Editing an antibody Fv against a Pseudomonas 3'-5' exonuclease

The target was a 3'-5' exonuclease from Pseudomonas, possibly one domain of it: MVKLYRLQCRSLNPFLKPFTFVLDQMETIEIILVVIDLETLEIVDEFQRFVRPQINPILIDFCKALTSIEQSDVDGASTYAEVGQELGAFIARYPNAAWASWGNYDARQLERDAGFAACPSLFSGLQHFNVRKWHKGLYDDQPRSLKETLESLGLVWEGTYHRGIDDARNVTSIIKEMLG

The starting heavy and light chains, each numbered sequentially, were: VH: QVQLLESGGKLVKPGGSLRLSCAASGFTENIRMNIWIRQAPGKGLEWISYISRSGAYKIYADSLMGRFTISRDNAKNSLYLQMNSLRTEDTAVYYCARQEGLLAFIPPFPLPLEHWGQGTLVTVSS VL: DIVMTQSPLSLPVTPGEPASISCRSSQSLVYFEGNNGLEWYLQKPGQSPQLLIYLASNRASGVPDRFSGSGSGTDFTLKISRVEAEDAGVYYCMQSLKVKRTFGGGTKVEIK

Co-folded model of the target and the binder:
């Protein structure tokens, strides 16, 4: 069983120093998971939680504009470690599952978040599949974005661009297309 | 037991058209019946076409020169091949094939051709 | 396209003796996690092809253990440890690394 996962934009503070961008301090602010049954190719569950950033708790305007996530969405949210407990219970309902994301960035970011929170990575012990690399290998194609890849397969974007749940659903559409 | 049955093969004249069908039975879903393969008399196997699950992505062997169109009807568990401008070199047995389900393999790739039909003969001759 | 080259083209074999068929690809078939997108098919006389080996080395369900596949990257081998009369037919390798699959030219195994 393949699970879909998408990281959302993180809080950033690009104005701490002139011309300094602190990429290694980015934090996950939303976790979205779509569960698909690989035999039927149907979506059977979804998980969505906002995550309260701890290193840089105030969202910058760039992040808010990109994700449409407001400060109030994260201010009352659970921390990365607390979301990890909720997600662990959710994942336990699906034994022998793997997880998938568009590219490797999400896996690397979860490792950084785990370091910040001094806790295990959210998907520790689960096999990860890079859907972008999977698609490139299968179709001998060089798409640059999730949307471009959908279009190269002749598929239409469903929902709102840059909303996490819709991005996860569109990655699912690519997986279903490749497996069907 | 899964069974695939091609139909529609017959004798046609050069320049003619023909539509092949493939129907599946004995399985719960047809979503992996994606591929046409042909074999000219006395020759080897030639992959000729693939269609994605939605039907939105289609790819063909260059040897077809744009003369064939693959399609599918998921509600009817059927795969089709529309063949136009037929030539004598298109004379072959045409097979449809179904890819293996992921339960037997490490996802995501490759998916072997687990089930083949018996084939339908297309003869293109004056 | 990925070109698949088989040798020999014809292989006469005495029953009970081993057989070995080679398949070479024009590019590496290694993909996700080190697996190879290479399959072997047998077409017995008058029949449709049937799957023997997938991922270069795994036997399909119901395939006798006298059949074994090996190799990695660009060079692959199918071996039959003791050929039986029902093994006669044409053997094809096929790459399944890409959606646009390609077959080898085939190896005809004949029982002497």
């Amino acid at each position: 069983m393949v699970k879909l996962y998408r990281l959302q934009c993180r809080s950033l503070n690009p104005f701490l120093k002139p011309f300094t961008f602190v990429l290694d301090q980015m934090e996950t602010i939303e976790i979205i998971l779509v569960v698909i049954d690989l035999e039927t190719l149907e979506i059977v569950d979804e998980f969505q939680r906002f995550v309260r950033p701890q290193i840089n708790p105030i969202l910058i305007d760039f992040c808010k504009a990109l994700t449409s996530i407001e400060q109030s969405d994260v201010d009352g949210a659970s921390t990365y470690a607390e979301v990890g407990q909720e997600l662990g219970a959710f994942i336990a309902r699906y034994p022998n599952a793997a997880w998938a994301s568009w590219g490797n960035y999400d896996a690397r970011q979860l490792e950084r978040d785990a370091g910040f929170a001094a806790c295990p990575s959210l998907f520790s012990g689960l096999q990860h599949f890079n859907v972008r690399k999977w698609h490139k290998g299968l179709y001998d194609d060089q798409p640059r974005s999730l949307k471009e890849t959908l279009e190269s397969l002749g598929l239409v974007w469903e929902g709102t661009y840059h909303r996490g749940i819709d991005d996860a659903r569109n990655v699912t559409s690519i997986i279903k297309e490749m497996l069907g | 037991q899964v069974q695939l049955l091609e139909s529609g093969g017959k004798l046609v004249k050069p320049g003619g058209s023909l539509r092949l069908s493939c129907a599946a039975s004995g399985f719960t879903e047809n979503i992996r019946m994606n591929i046409w393969i042909r074999q000219a008399p006395g020759k080897g196997l030639e992959w000729i076409s693939y269609i994605s699950r939605s039907g939105a992505y289609k790819i063909y062997a260059d040897s077809l020169m744009g003369r064939f169109t693959i399609s599918r009807d998921n509600a009817k568990n059927s795969l089709y091949l529309q063949m136009n401008s037929l030539r004598t070199e298109d004379t072959a047995v045409y097979y449809c094939a179904r890819q293996e389900g992921l339960l037997a393999f490490i996802p995501p790739f490759p998916l072997p051709l687990e089930h083949w039909g018996q084939g339908t003969l297309v003869t293109v001759s004056s | 396209d990925i070109v698949m080259t088989q040798s020999p083209l014809s292989l006469p074999v005495t029953p009970g003796e081993p057989a070995s068929i080679s398949c070479r690809s024009s590019q590496s078939l290694v993909y996700f996690e080190g697996n190879n997108g290479l399959e072997w098919y047998l077409q017995k006389p008058g029949q449709s092809p049937q799957l023997l080996i997938y991922l270069a080395s795994n036997r399909a369900s119901g395939v006798p253990d006298r059949f074994s596949g090996s190799g990695s990257g660009t060079d692959f081998t199918l071996k039959i440890s003791r050929v039986e009369a029902e093994d006669a037919g044409v053997y094809y390798c096929m790459q399944s690394l890409k959606v646009k699959r390609t077959f080898g030219g085939g190896t005809k195994v004949e029982i002497k």

All structures and binding effects here are computed estimates that experiments would have to confirm.

The first candidate put methionine in place of light Phe32, a CDR-L1 residue that grazed target Asn130. The edit was predicted to benefit binding and entered the baseline. Methionine lay against target Lys133 and Trp134, probably because its flexible side chain fitted that helix better than a rigid ring.

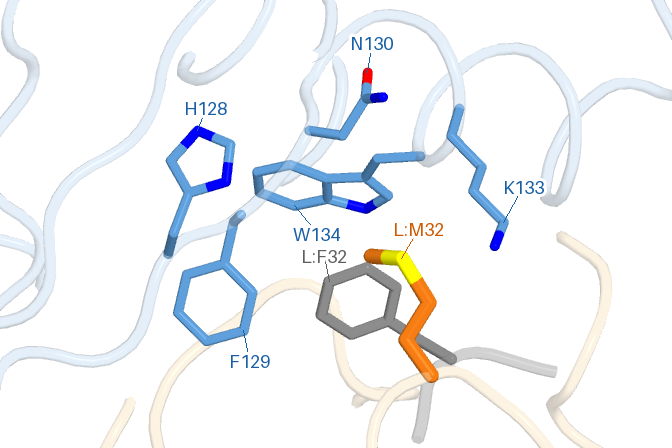
Methionine in place of light Phe32 near target Asn130, Lys133 and Trp134, with the old side chain gray, the new orange and the target blue. Dashes in these pictures mark polar contacts in a single prediction; only those that persist from model to model count as bonds in the text.

Next came histidine in place of heavy Tyr57 (CDR-H2), which rested against target Tyr139 and Leu153, and proline in place of heavy Leu111 (CDR-H3), which brushed target Leu179. The pair was a predicted loss for binding and was dropped. Both kept their contacts, but heavy Tyr50 lost its hydrogen bond to target Tyr139, so the cost may have been indirect.

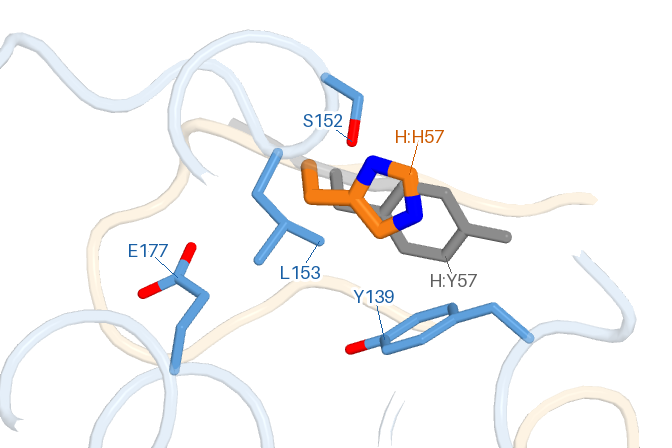
Histidine in place of heavy Tyr57, with target Tyr139 and Leu153.

Another candidate had methionine in place of heavy Arg32 (CDR-H1), which touched target Leu179 and Gly180, and leucine in place of light Lys98 (CDR-L3), which bonded to the target's Gly137 backbone and formed a salt bridge with its Asp140. Engagement was expected to be severely impaired, and the baseline stood. No reliable pose emerged. Losing the salt bridge was a plausible cause, though neither edit was tested alone.

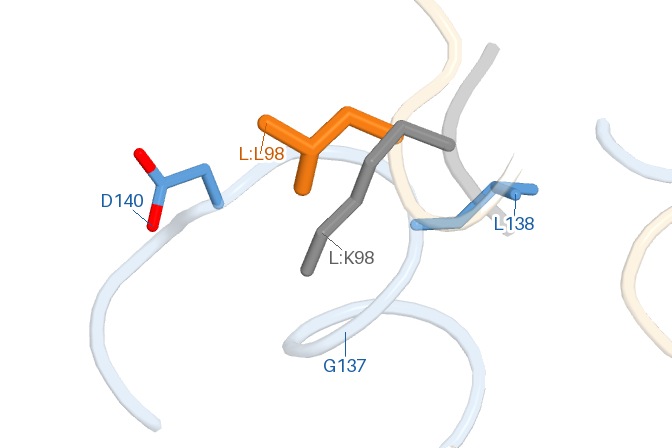
Leucine in place of light Lys98, with target Gly137 and Asp140.

Alanine was then tried in place of heavy Ser54 (CDR-H2), which hydrogen-bonded to target Glu177 through both backbone and side chain. Predicted engagement waned, and serine stayed. The variant could not be placed confidently, but alanine lacks a hydroxyl to offer the carboxylate, which probably mattered.

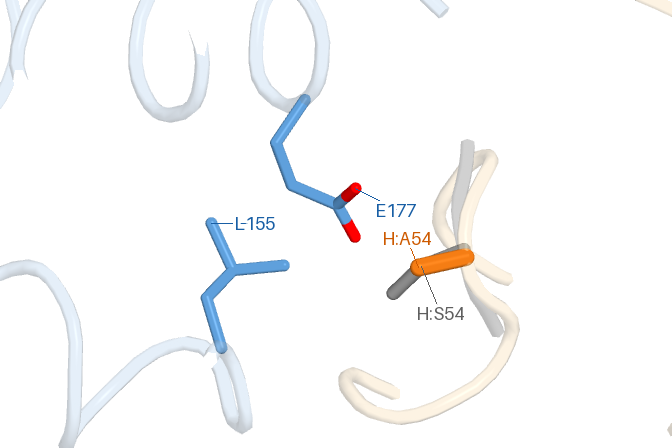
Alanine in place of heavy Ser54, with target Leu155 and Glu177.

Glycine in place of heavy Ala56 (CDR-H2), which touched target Gly154, came with isoleucine in place of light Leu97 (CDR-L3), which skimmed target Gly137 and Leu138. For modelled binding the pair was beneficial, and both joined the baseline. Isoleucine kept the same faint contacts, while glycine brushed target Leu153, Gly154 and Glu177. Glycine may have eased the loop's fit, but the contacts offered no clear explanation.

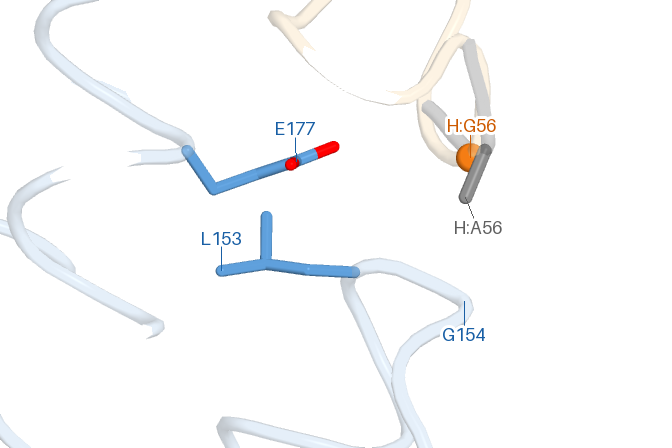
Glycine in place of heavy Ala56, with target Leu153, Gly154 and Glu177.

The next candidate had leucine in place of heavy Gly101 and threonine in place of heavy Pro107, both in CDR-H3, plus aspartate in place of light Glu33 (CDR-L1). Only the proline had held a steady contact, with target Phe129. The set was a computed gain for binding and was carried forward. Threonine kept that contact, aspartate made none, and leucine reached target Leu38. This added hydrophobic contact may have helped, though it was never isolated.

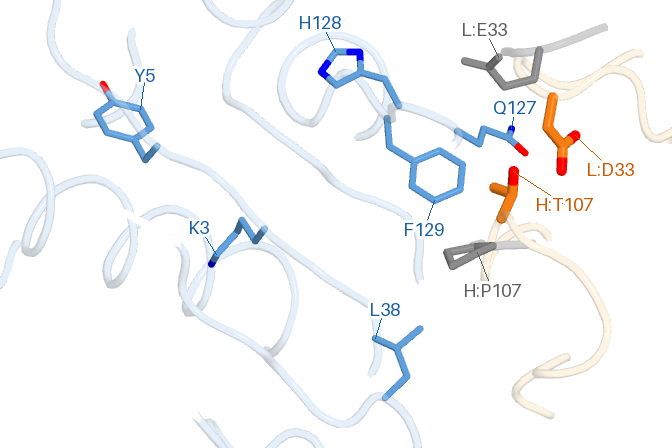
Threonine in place of heavy Pro107 and aspartate in place of light Glu33, with target Leu38, Gln127 and Phe129.

Asparagine in place of heavy Ser52 (CDR-H2) and alanine in place of heavy Ser54 changed two hydrogen-bond partners of target Glu177. With them came alanine in place of light Val99 (CDR-L3), which bonded backbone to backbone with target Leu138 and touched target Tyr139. Engagement was predicted to be impaired, and none was kept. Light Ala99 retained those contacts. Asparagine bonded to target Glu177 and the Leu153 backbone, but heavy Ala54 offered only its backbone, a likely weakness.

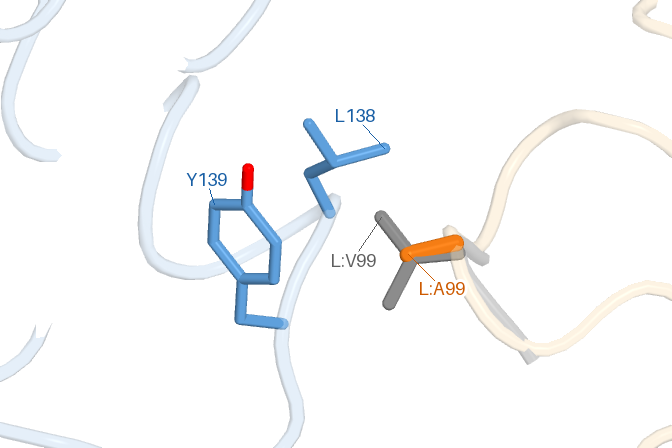
Alanine in place of light Val99, with target Leu138 and Tyr139.

A further candidate put glycine in place of heavy Ser54, the partner of target Glu177; glutamate in place of heavy Gly56, which skimmed that same residue; and asparagine in place of light Asp33, which had no steady contact. Computed engagement waned sharply, leaving the baseline unchanged. No dependable pose was found. Removing a hydroxyl while adding negative charge near target Glu177 may have been doubly unfavorable.

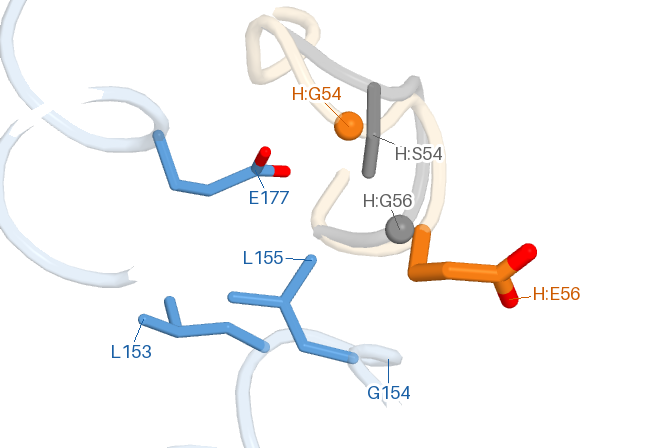
Glutamate in place of heavy Gly56 and glycine in place of heavy Ser54, overlaid on the baseline pose, with target Gly154 and Glu177.

Phenylalanine in place of heavy Tyr50 (CDR-H2), tyrosine in place of heavy Ser52 and phenylalanine in place of heavy Leu103 (CDR-H3) followed. The old residues had contacted target Tyr139, Glu177 and Glu39, respectively. For predicted binding the set was highly detrimental, and it was discarded. Neither phenylalanine held a steady contact. The new tyrosine bonded to target Tyr139 rather than Glu177, and heavy Arg53 lost its hold on Glu177, suggesting that the bulky ring displaced the loop.

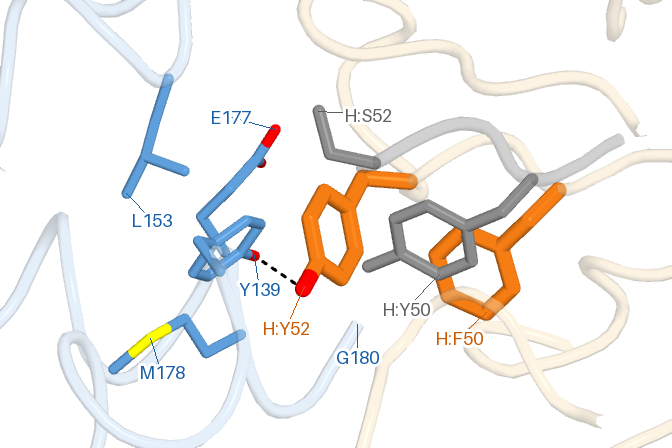
Tyrosine in place of heavy Ser52 and phenylalanine in place of heavy Tyr50, with target Tyr139, Glu177 and Met178.

Alanine in place of light Val99, the neighbor of target Leu138 and Tyr139, was then tested alone. It was binding-neutral in the model, and valine stayed. Alanine touched both residues and kept the backbone hydrogen bond, which probably mattered more than side-chain size.

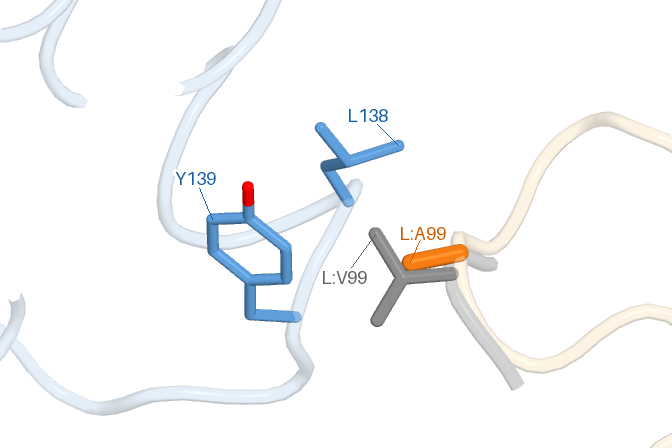
Alanine in place of light Val99, with target Leu138 and Tyr139.

Tyrosine in place of heavy Arg53 (CDR-H2), which lay against target Lys176, Glu177 and Gly180, came with leucine in place of heavy Phe109 (CDR-H3), which met target Trp134, Leu138, Met178 and Leu179. Leucine also went in place of light Ile97, beside target Gly137 and Leu138. Engagement was expected to be roughly preserved, and the baseline remained. Tyrosine removed a like-charge pairing with target Lys176 and reached target Leu41, whereas heavy Leu109 only grazed target Leu138. Gains and losses may have cancelled.

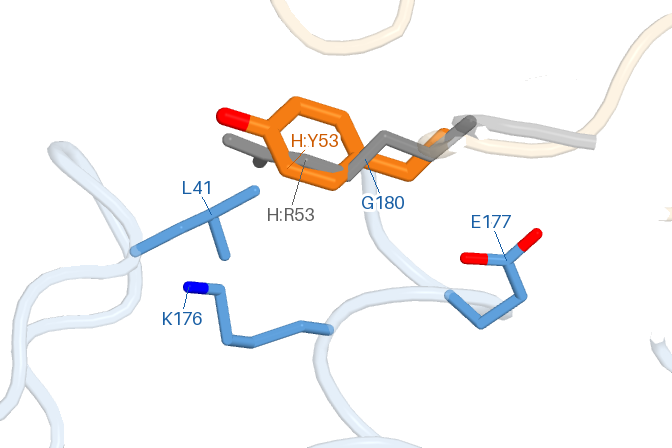
Tyrosine in place of heavy Arg53, with target Leu41, Lys176, Glu177 and Gly180.

Asparagine in place of heavy Ser52 and alanine in place of heavy Ser54, both partners of target Glu177, were then tried without the light-chain edit. Modelled engagement waned, and both serines stayed. Heavy Arg53 gained a salt bridge to target Glu177, but this apparently could not offset the missing hydroxyls. The pair thus sufficed to explain the earlier three-edit loss.

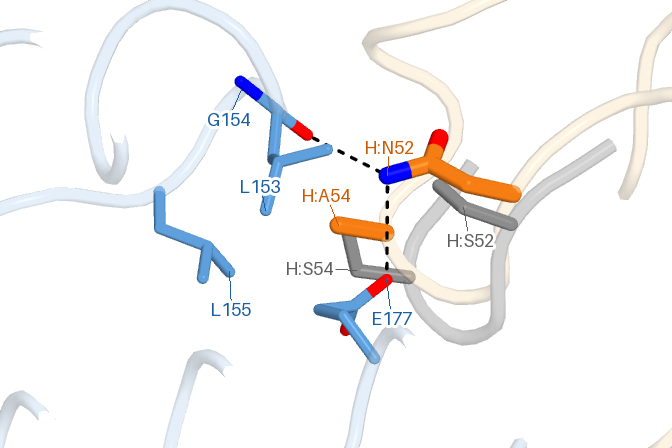
Asparagine in place of heavy Ser52 and alanine in place of heavy Ser54, with target Leu153 and Glu177.

Tyrosine in place of heavy Gly56, which brushed target Leu153, Gly154 and Glu177, accompanied two light-chain reversions: phenylalanine in place of Met32, which touched target Lys133 and Trp134, and leucine in place of Ile97, which skimmed target Gly137 and Leu138. The set was predicted to be detrimental to binding and was set aside. Tyrosine spread over target Ser152 to Gly154, but leucine had no steady contact and phenylalanine missed target Lys133. Undoing the helpful methionine probably contributed.

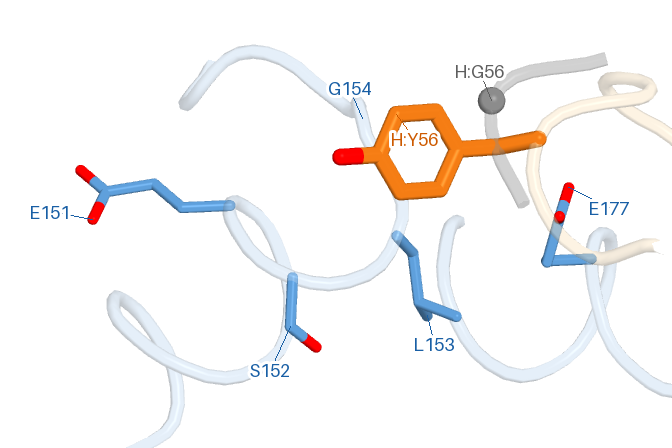
Tyrosine in place of heavy Gly56, with target Ser152, Leu153 and Gly154.

Methionine was tried in place of heavy Asn34 (CDR-H1), which grazed target Gly180. This was a computed loss for binding, so asparagine stayed. The new side chain found no steady partner. Heavy Met33 gained a bond to target Gly180, but heavy Tyr50 and Arg53 each lost a hydrogen bond, suggesting an unfavorable shift in pose.

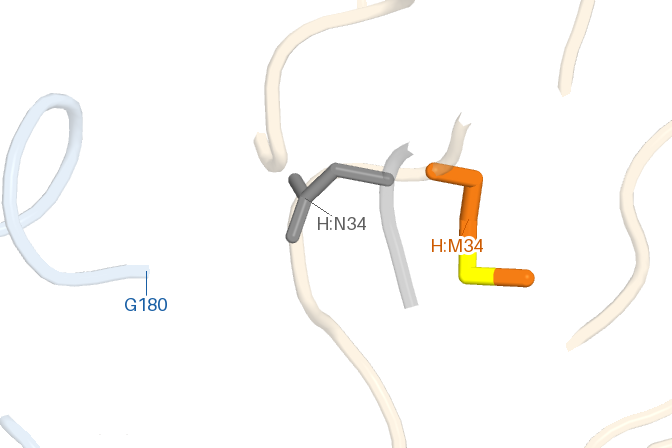
Methionine in place of heavy Asn34, with target Gly180.

Lysine then went in place of heavy Ile31 (CDR-H1), which had no steady contact. Engagement was predicted to be impaired, and isoleucine stayed. Lysine only brushed target Gly180, which explained little, although the same heavy Tyr50 and Arg53 bonds disappeared.

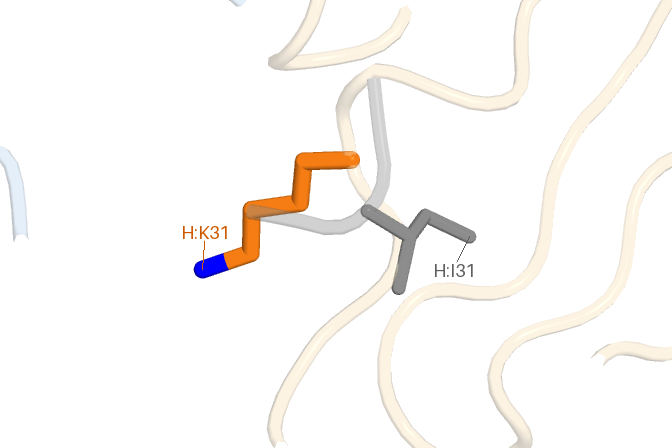
Lysine in place of heavy Ile31, with the old binder overlaid on the new pose and no target residue close enough to draw.

The best design was the sixth candidate, carrying heavy Gly56, Leu101 and Thr107 and light Met32, Asp33 and Ile97. It was predicted to bind far better than the start, with moderate confidence in its interface.

Its sequence was: VH: QVQLLESGGKLVKPGGSLRLSCAASGFTENIRMNIWIRQAPGKGLEWISYISRSGGYKIYADSLMGRFTISRDNAKNSLYLQMNSLRTEDTAVYYCARQELLLAFITPFPLPLEHWGQGTLVTVSS VL: DIVMTQSPLSLPVTPGEPASISCRSSQSLVYMDGNNGLEWYLQKPGQSPQLLIYLASNRASGVPDRFSGSGSGTDFTLKISRVEAEDAGVYYCMQSIKVKRTFGGGTKVEIK

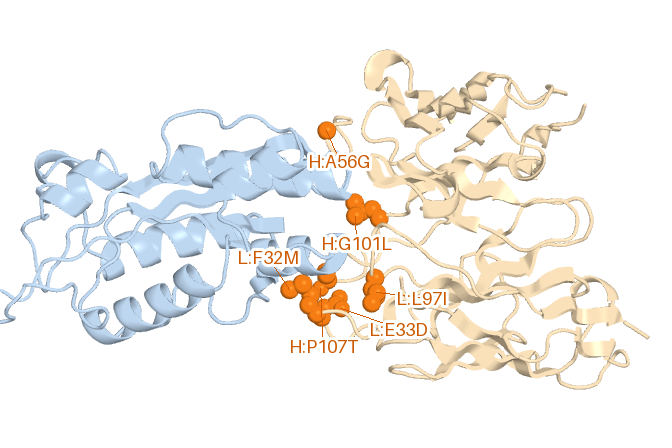
The final complex, with the target pale blue, the binder pale orange and side chains that differ from the start as orange spheres.

The predictions favored small hydroxyl side chains at heavy 52 and 54 for target Glu177, tyrosines at heavy 50 and 57 around target Tyr139, and flexible methionine at light 32 against target Lys133 and Trp134. In the best model, heavy Leu101, Ile106, Pro108 and Phe109 covered a hydrophobic patch including target Leu38, Phe129, Trp134 and Leu179, while light Lys98 paired with target Asp140. Light 99 tolerated valine or alanine.

The predictions disfavored alanine at heavy 54, methionine at heavy 34 and lysine at heavy 31. On the weaker evidence of combined edits, they also argued against bulk at heavy 52, large or acidic residues at heavy 56, and removing the positive charges at heavy 32 and light 98.